# Mutations in a minibinder for a MerR family transcriptional regulator

The target was a MerR family transcriptional regulator from Actinomycetota.

Target sequence: MADDHGDRRRGRDGAVYVISVAAELAGMHPQTLRAYERSGLVSPERSSGNVRRYSDADVERLHQIQDLTSQGLNLIGVKMVLELRGRLAAAQQRIARLESELERMADRLRDEVAAAHREHRHELVPVSRGAIEIWRKYDR

Starting binder sequence: MSPGGIADEIRATRDRLRAQIERLAAKAQRDLDGVLASGSRSASAIDDVRTLRSRLADLAETFRELP

Folding the sequences together gives this model.
């Protein structure tokens, strides 16, 4: 953090590679990369003068596209798989966050019910089967 | 990995996440029922559980729309 003074730190997706470098990094011919662009599978930024610039994220996407095409998927299938993978990954992150929230809420609920129970000494007397019995223990 | 292996992997991940959502929703419902059955009237605690239930229901709807 303290050493960013004169050095522009690009986060994760500064578009710095021209097509020849991006193709080399992705291990494919530039013609293949242009075909993926025409199919809408990658959308590099354009600098002034209409020069394509690829980011590290674009190169990673090219690796994924090549892997899927090598397994026999057509480009429509590749697009569908990548979209589904992205949606599943995002869903997994949301589930993990909700799981953590539920854990914290459950702990808070137990504490609140235990506190309310101590404050109100009126316990329901157990009655016959088929009646509601309310017994709570919140001491863990 | 073959194309059949990719489809199986995606399906298995979807099913696992759907099962996780269902399990969390059931837990949230049990927690809400417990608060209501105890006679507690903590409005903030009830709202928190209802909010989580709603978020889980929305996420489950998203998974139902996947192929």
């Amino acid at each position: 953090m303290a050493d960013d003074h004169g050095d522009r730190r690009r986060g994760r997706d500064g578009a710095v590679y021209v097509i020849s470098v991006a193709a080399e990094l992705a291990g494919m011919h530039p013609q293949t990369l242009r075909a993926y662009e025409r199919s809408g599978l990658v959308s590099p930024e354009r600098s002034s003068g209409n020069v394509r610039r690829y980011s590290d994220a674009d190169v990673e996407r090219l690796h994924q596209i090549q892997d899927l095409t090598s397994q026999g998927l057509n480009l429509i299938g590749v697009k569908m798989v990548l979209e589904l993978r992205g949606r599943l990954a995002a869903a997994q992150q949301r589930i993990a966050r909700l799981e953590s929230e539920l854990e914290r809420m459950a702990d808070r609920l137990r504490d609140e019910v235990a506190a309310a129970h101590r404050e109100h000494r009126h316990e329901l007397v157990p009655v016959s089967r088929g009646a509601i019995e309310i017994w709570r223990k919140y001491d863990r | 990995m073959s194309p059949g292996g990719i489809a199986d992997e995606i399906r298995a991940t979807r099913d696992r996440l759907r099962a996780q959502i269902e399990r969390l929703a059931a837990k949230a419902q049990r927690d809400l029922d417990g608060v209501l059955a105890s006679g507690s009237r903590s409005a903030s605690a009830i709202d928190d559980v209802r909010t989580l239930r709603s978020r889980l229901a929305d996420l489950a709807e998203t998974f139902r729309e996947l192929p």

All structures and outcomes described here were computed from models of the binding interface, not measured.

## 1. I10F

The mutation I10F was predicted to diminish binding relative to the starting design, which served as the reference. It replaced a branched aliphatic side chain in the binder's first helix with a larger aromatic ring. Neither design could be placed reliably on the target, so the loss could not be traced to a contact.

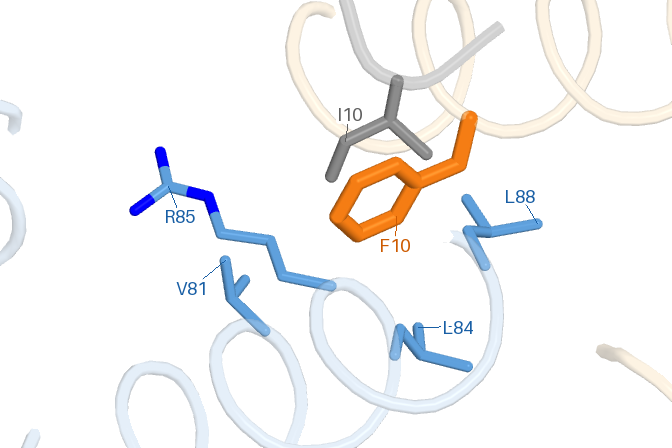
The I10F site near target Val81, Leu84, Arg85 and Leu88, with the old side chain in gray, the new one in orange and target residues in blue. These views use one predicted model apiece and draw its polar contacts as dashes; the text follows the consensus of the predictions, so the two can differ.

## 2. L17S and A45L

The mutant carrying L17S and A45L was expected to be a weaker binder. Binder Leu17, in the first helix, became small and polar, while Ala45, in the second, gained hydrophobic bulk. The binding mode remained uncertain, and the two effects could not be separated.

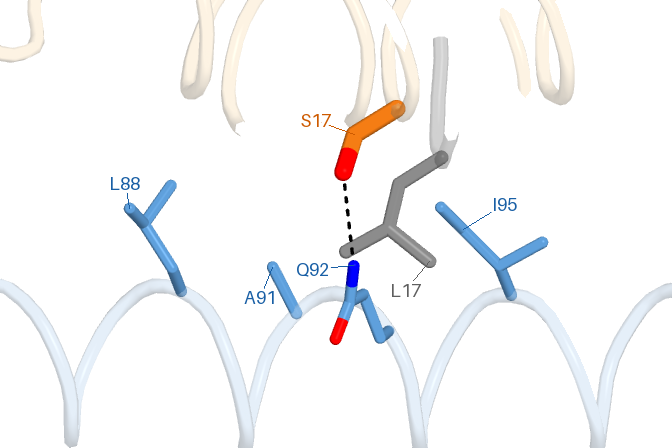
The L17S site with target Leu88, Ala91, Gln92 and Ile95.

## 3. I6Y and L17Y

Together, I6Y and L17Y were predicted to be damaging. Both put tyrosine in place of an aliphatic residue on the binder's first helix. Tyrosine needs room for its ring and a partner or water for its hydroxyl, but without a dependable model of the complex it was unclear whether either need went unmet.

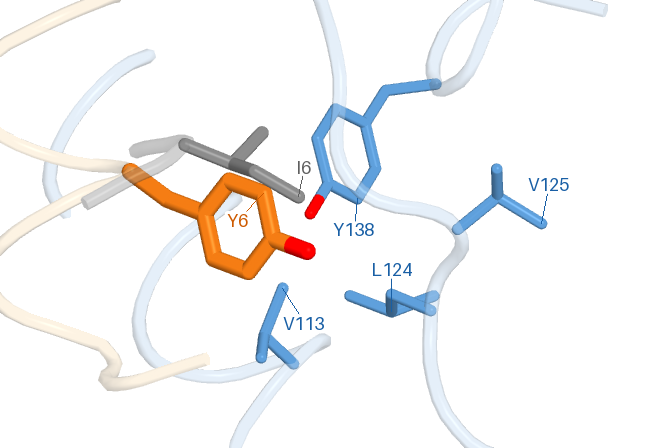
The I6Y site with target Val113, Leu124, Val125 and Tyr138, the reference overlaid on the mutant's pose.

## 4. S2T and L24N

Combining S2T with L24N was predicted to diminish binding. The first added a methyl group in the binder's N-terminal loop. The second, chemically more drastic, exchanged a first-helix leucine for a polar amide that is less favorable in helices. No credible binding mode emerged to show which mattered.

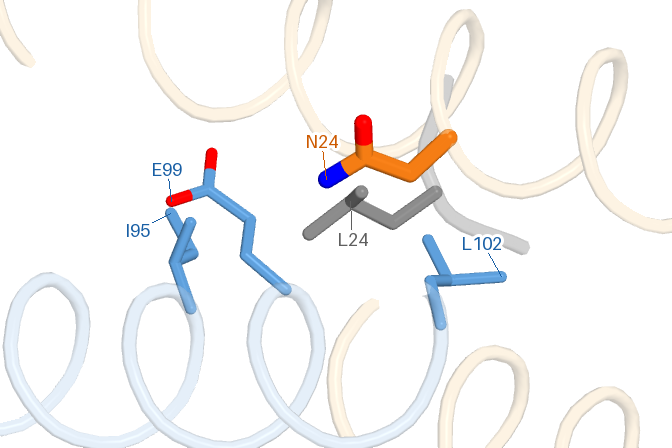
The L24N site with target Ile95, Glu99 and Leu102.

## 5. S42Y and L52W

With S42Y and L52W, the design was expected to be a weaker binder than the reference. Large aromatic groups entered the loop between the binder's helices and the second helix itself. Such rings can bury considerable surface, but here they left the binder's position on the target unresolved.

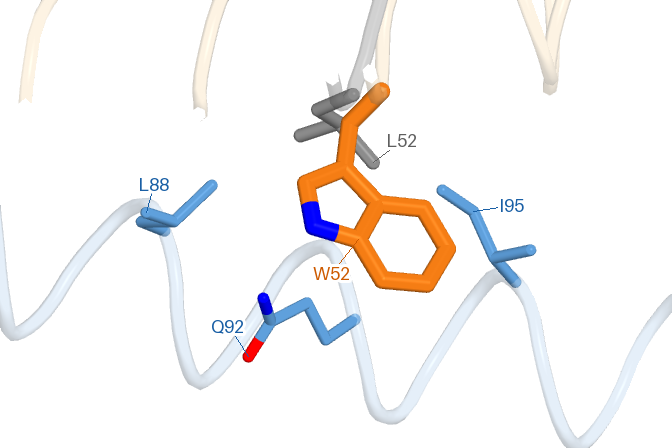
The L52W site with target Leu88, Gln92 and Ile95, the reference overlaid on the mutant's pose.

## 6. L66V

The single mutation L66V was predicted to be damaging. It kept a hydrophobic residue in the binder's C-terminal loop but shortened it and moved its branch closer to the backbone. The modelled complexes were too uncertain to explain the result.

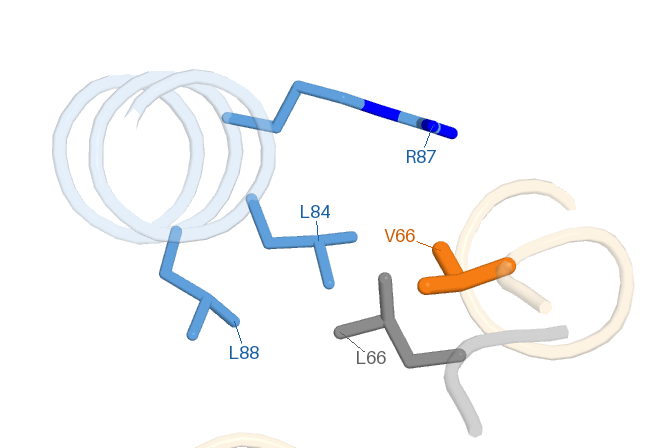
The L66V site with target Leu84, Arg87 and Leu88.

## 7. L17Y

On its own, L17Y was predicted to diminish binding. This separated it from I6Y, its companion in mutant 3, and showed that tyrosine at binder position 17 was unfavorable by itself. A broad, flat ring may have suited the site less well than leucine, although no trustworthy contacts were available to confirm this.

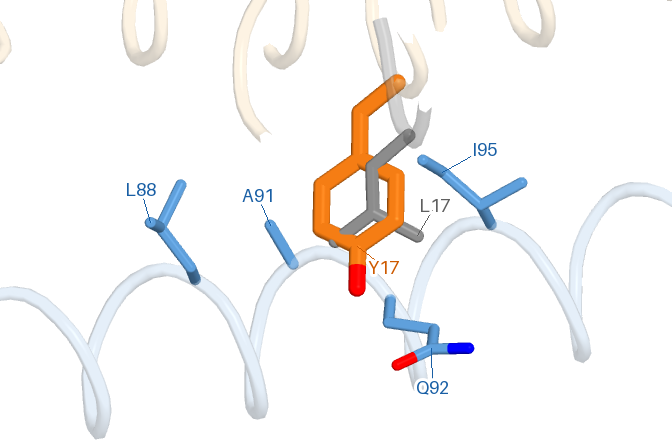
The L17Y site with target Leu88, Ala91, Gln92 and Ile95.

## 8. L17D

The L17D mutant was expected to be a weaker binder. Aspartate removed hydrophobic surface from the binder's first helix and introduced a negative charge, and the placement stayed unsettled. Taken with the tyrosine result, this suggested that position 17 preferred an aliphatic side chain of about leucine's size.

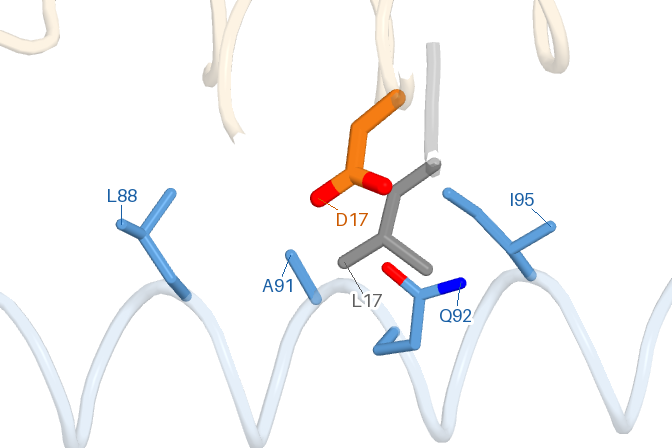
The L17D site with target Leu88, Ala91, Gln92 and Ile95.

## 9. S38M and P67F

The pair S38M and P67F was predicted to be damaging. Methionine replaced a small polar residue at the end of the binder's first helix, and phenylalanine replaced its terminal proline. The added nonpolar surface did not yield a well-defined complex, and neither mutation could be blamed individually.

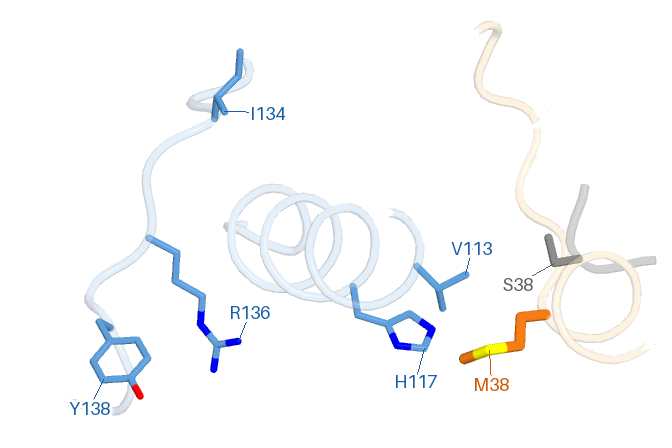
The S38M site with target Val113, His117, Ile134, Arg136 and Tyr138.

## 10. L17E and L66Y

Introducing L17E with L66Y was predicted to diminish binding. One binder leucine became a carboxylate in the first helix, and the other a phenol in the C-terminal loop. The outcome agreed with the earlier losses at both positions, though again there was no firm binding geometry to interpret.

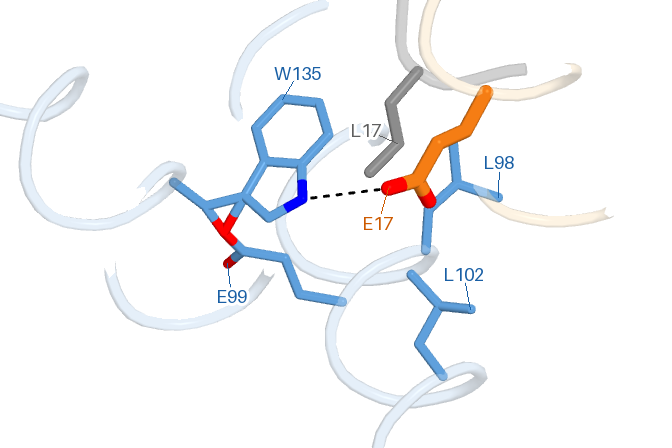
The L17E site with target Leu98, Glu99, Leu102 and Trp135, the reference overlaid on the mutant's pose.

## 11. A28L and L59K

The design bearing A28L and L59K was expected to be a weaker binder. It gained bulk in the first helix and traded a hydrophobic side chain for a positive charge in the second. Either could have disturbed packing within the binder or against the target, but the uncertain models could not say. The starting design remained the reference.

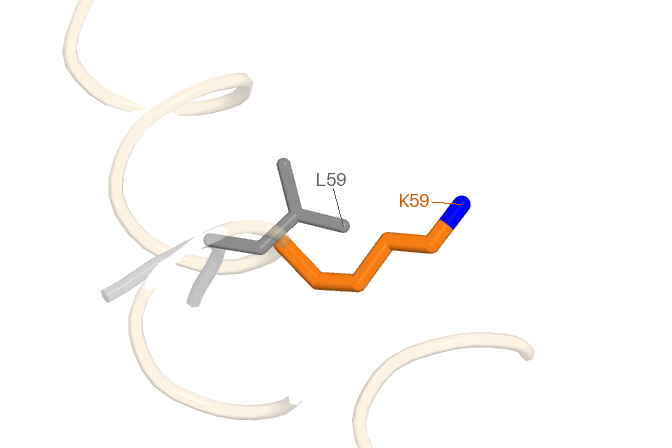
The L59K site, with the reference overlaid on the mutant's pose and no target residue near enough to be drawn.

## 12. L52H

The mutation L52H was predicted to boost binding greatly. Whereas the reference had no reliable placement, this mutant adopted a well-defined one, with His52 of the binder's second helix resting against target Met105. Along the first helix, binder Ile10 met target Leu84, binder Leu17 lay against target Leu88, Gln92 and Ile95, and binder Leu24 reached target Glu99.

As the only change, L52H accounted for the gain. An imidazole ring can pack favorably against the flexible, sulfur-containing side chain of methionine, which may have helped. Leucine is also a reasonable partner for methionine, however, so this contact did not explain the size of the effect. The L52H mutant became the reference.

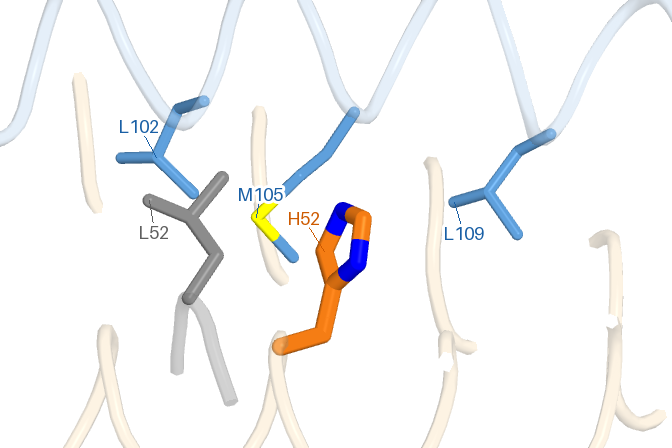
The L52H site with target Leu102, Met105 and Leu109, the starting binder overlaid on the mutant's pose.

## 13. G34A

Added to the new reference, G34A was predicted to be tolerated, leaving binding about the same. Binder Gly34, in the first helix, had made no persistent contact with the target, and the methyl group of Ala34 only grazed target Leu109. The binder also shifted, bringing its Asp31 against the same leucine. A glancing methyl and a charged side chain probably offered that nonpolar residue little, and the mutation was not carried forward.

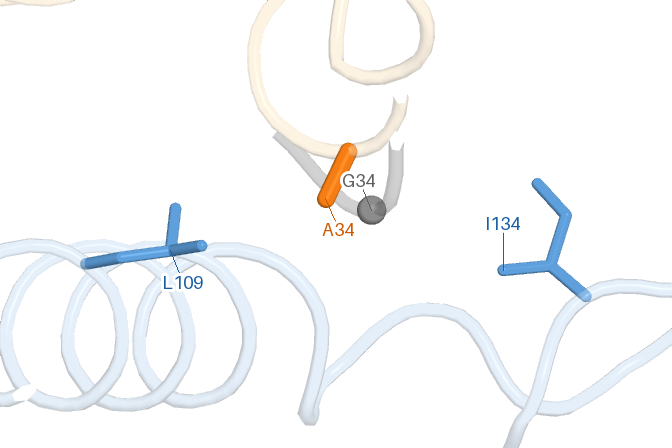
The G34A site with target Leu109 and Ile134.

## 14. L24A and S42V

The combination of L24A and S42V was predicted to be severely damaging, and the defined binding mode was lost. In the reference, binder Leu24 had leaned on target Glu99, presumably on the nonpolar part of its side chain, which alanine would struggle to reach. Binder Ser42 had no lasting target contact, but a β-branched valine could have altered the loop between the helices.

Leu24 had also been replaced in mutant 4, with a predicted loss. That pointed to a role for the leucine, although it was changed alongside another residue on both occasions.

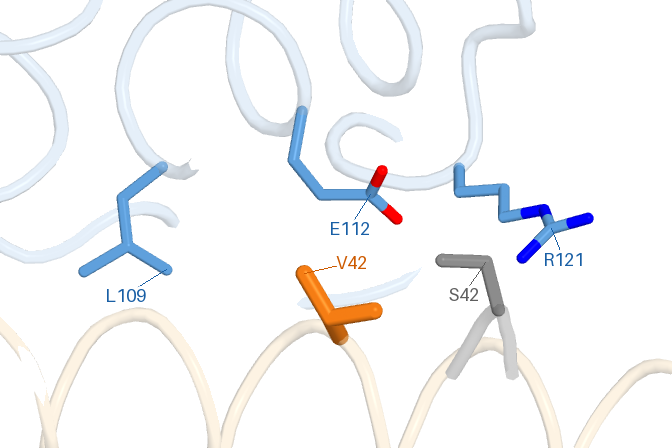
The S42V site with target Leu109, Glu112 and Arg121, the mutant overlaid on the reference pose.

## 15. S2M and H52V

The mutant with S2M and H52V was expected to be a stronger binder. In the binder's N-terminal loop, Ser2 had brushed target Gln71, and Met2 made similarly marginal contact with target Leu84. In the second helix, Val52 took over from His52 against target Met105, showing that this contact did not require an imidazole.

The binder also moved on the target. Its Ser38 came to rest on target Val113 and its Asp48 on target Arg108, with which it formed a salt bridge, while its Ile10 lost contact with target Leu84. A compact, nonpolar valine may have let the helices settle differently, but the benefit could not be assigned to either mutation alone. Both were carried forward in the new reference.

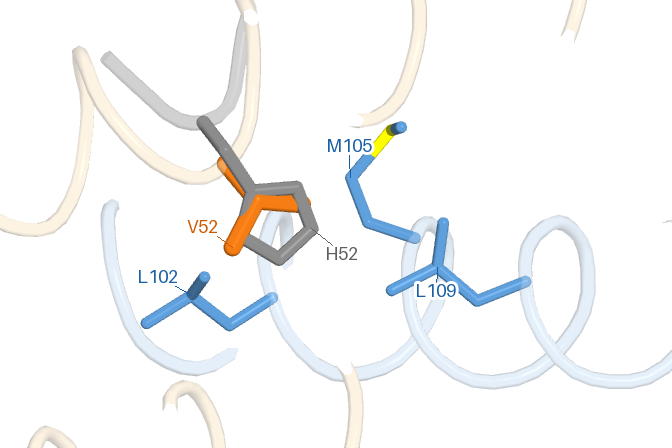
The H52V site with target Leu102, Met105 and Leu109.

## 16. L17E and A45M

Pairing L17E with A45M was predicted to diminish binding sharply, and the mutant could no longer be positioned with confidence. Binder Leu17 had occupied a largely nonpolar patch formed by target Leu88, Gln92 and Ile95, where burying a glutamate would probably be costly. That reading was consistent with the earlier mutants carrying serine, tyrosine, aspartate or glutamate there.

Binder Ala45 had sat against target Glu112 and shared a backbone hydrogen bond with it. A long methionine might have crowded this close approach, as might the leucine of mutant 2. Either mutation, or both, could therefore have caused the loss.

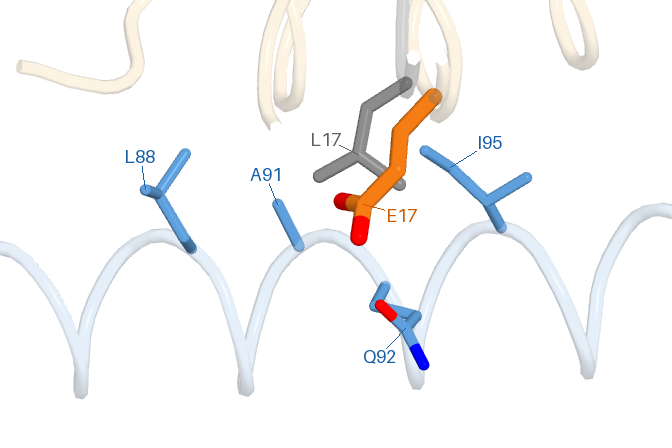
The L17E site with target Leu88, Ala91, Gln92 and Ile95, the mutant overlaid on the reference pose.

## 17. R53E

The charge reversal R53E was predicted to be highly damaging. Binder Arg53, in the second helix, had no consistent contact with the target, yet its replacement left the complex poorly defined. Direct contacts did not explain this. The arginine may have supported the binder's own structure or its charge balance, given that the neighboring stretch of target helix included the acidic Glu101 and Glu112.

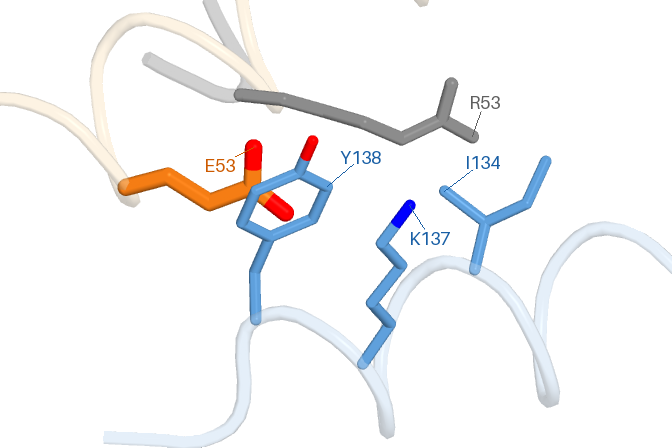
The R53E site with target Ile134, Lys137 and Tyr138, the mutant overlaid on the reference pose.

## 18. I21L and R41Y

With I21L and R41Y, the design was expected to be a weaker binder. In the binder's first helix, Leu21 kept the contact that Ile21 had made with target Ile95. In the connecting loop, Arg41 had not engaged the target steadily, whereas Tyr41 lay against target Glu123 and Leu124 and formed a hydrogen bond between its backbone and that of Glu123.

The binder shifted as well, placing its Leu24 against target Leu102 and its Asp48 against target Leu109. These added contacts did not account for the decline. The altered branching at position 21, or the shift itself, may have worsened the fit along the target helix. Neither mutation was kept.

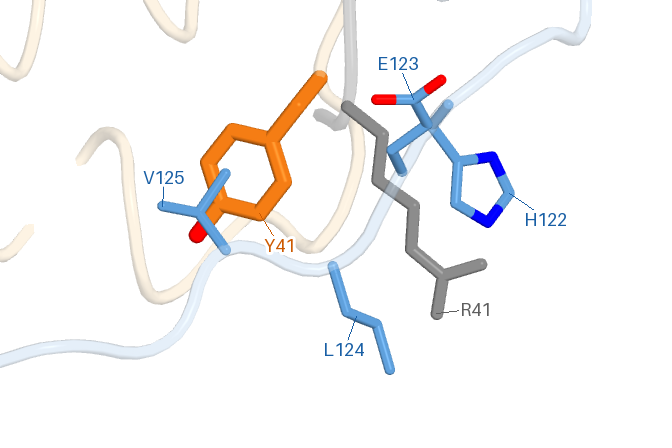
The R41Y site with target His122, Glu123, Leu124 and Val125, the reference overlaid on the mutant's pose.

## The final design and the target's preferences

The best design overall was mutant 15, which differed from the start by S2M and L52V, the latter reached by way of histidine. It had a confidently modelled interface and was expected to be a much stronger binder than the starting design.

Final binder sequence: MMPGGIADEIRATRDRLRAQIERLAAKAQRDLDGVLASGSRSASAIDDVRTVRSRLADLAETFRELP

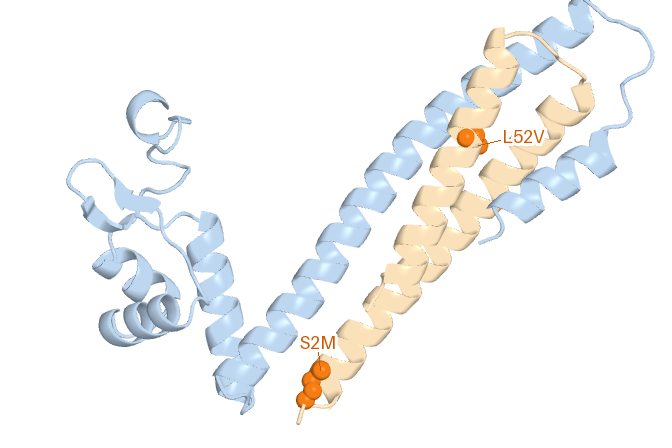
The whole final complex, with the target in pale blue, the binder in pale orange and the side chains changed by S2M and L52V as orange spheres.

The predictions favored a binder that laid mostly aliphatic side chains along an extended hydrophobic stripe on the helical target. At one end, binder Ile6 met target Leu68, Gln71, Leu73 and Val81, and binder Pro67 covered target Leu84 and Leu88. Binder Ile10, Thr13, Leu17, Ile21 and Thr62 occupied the stretch from target Leu88 to Ile95. Farther along, binder Leu59, Ala28 and Val35 met target Leu98, Leu102 and Leu109, respectively.

Complementary polar groups accompanied this stripe in the model. Binder Glu9, Glu65 and Asp48 formed salt bridges with target Arg85, Arg94 and Arg108, respectively, and binder Arg55 paired with target Glu101. Hydrogen bonds joined binder Arg16 to target Gln92, binder Gln20 to target Glu99, and binder Ser42, Ser44 and Ala45 to target Glu112. None of these was probed by a single mutation.

The clearest predicted preferences on the binder were for leucine at position 17, for arginine over glutamate at 53, and for histidine or valine at 52, facing target Met105, with valine tested only alongside Met2. Paired mutations gave less direct support for keeping Leu24 and the small Ser42 and Ala45. The predictions argued against charged or aromatic residues at position 17 and against adding aromatic bulk merely to gain contacts, since every mutant that introduced phenylalanine, tyrosine or tryptophan fared worse than its reference.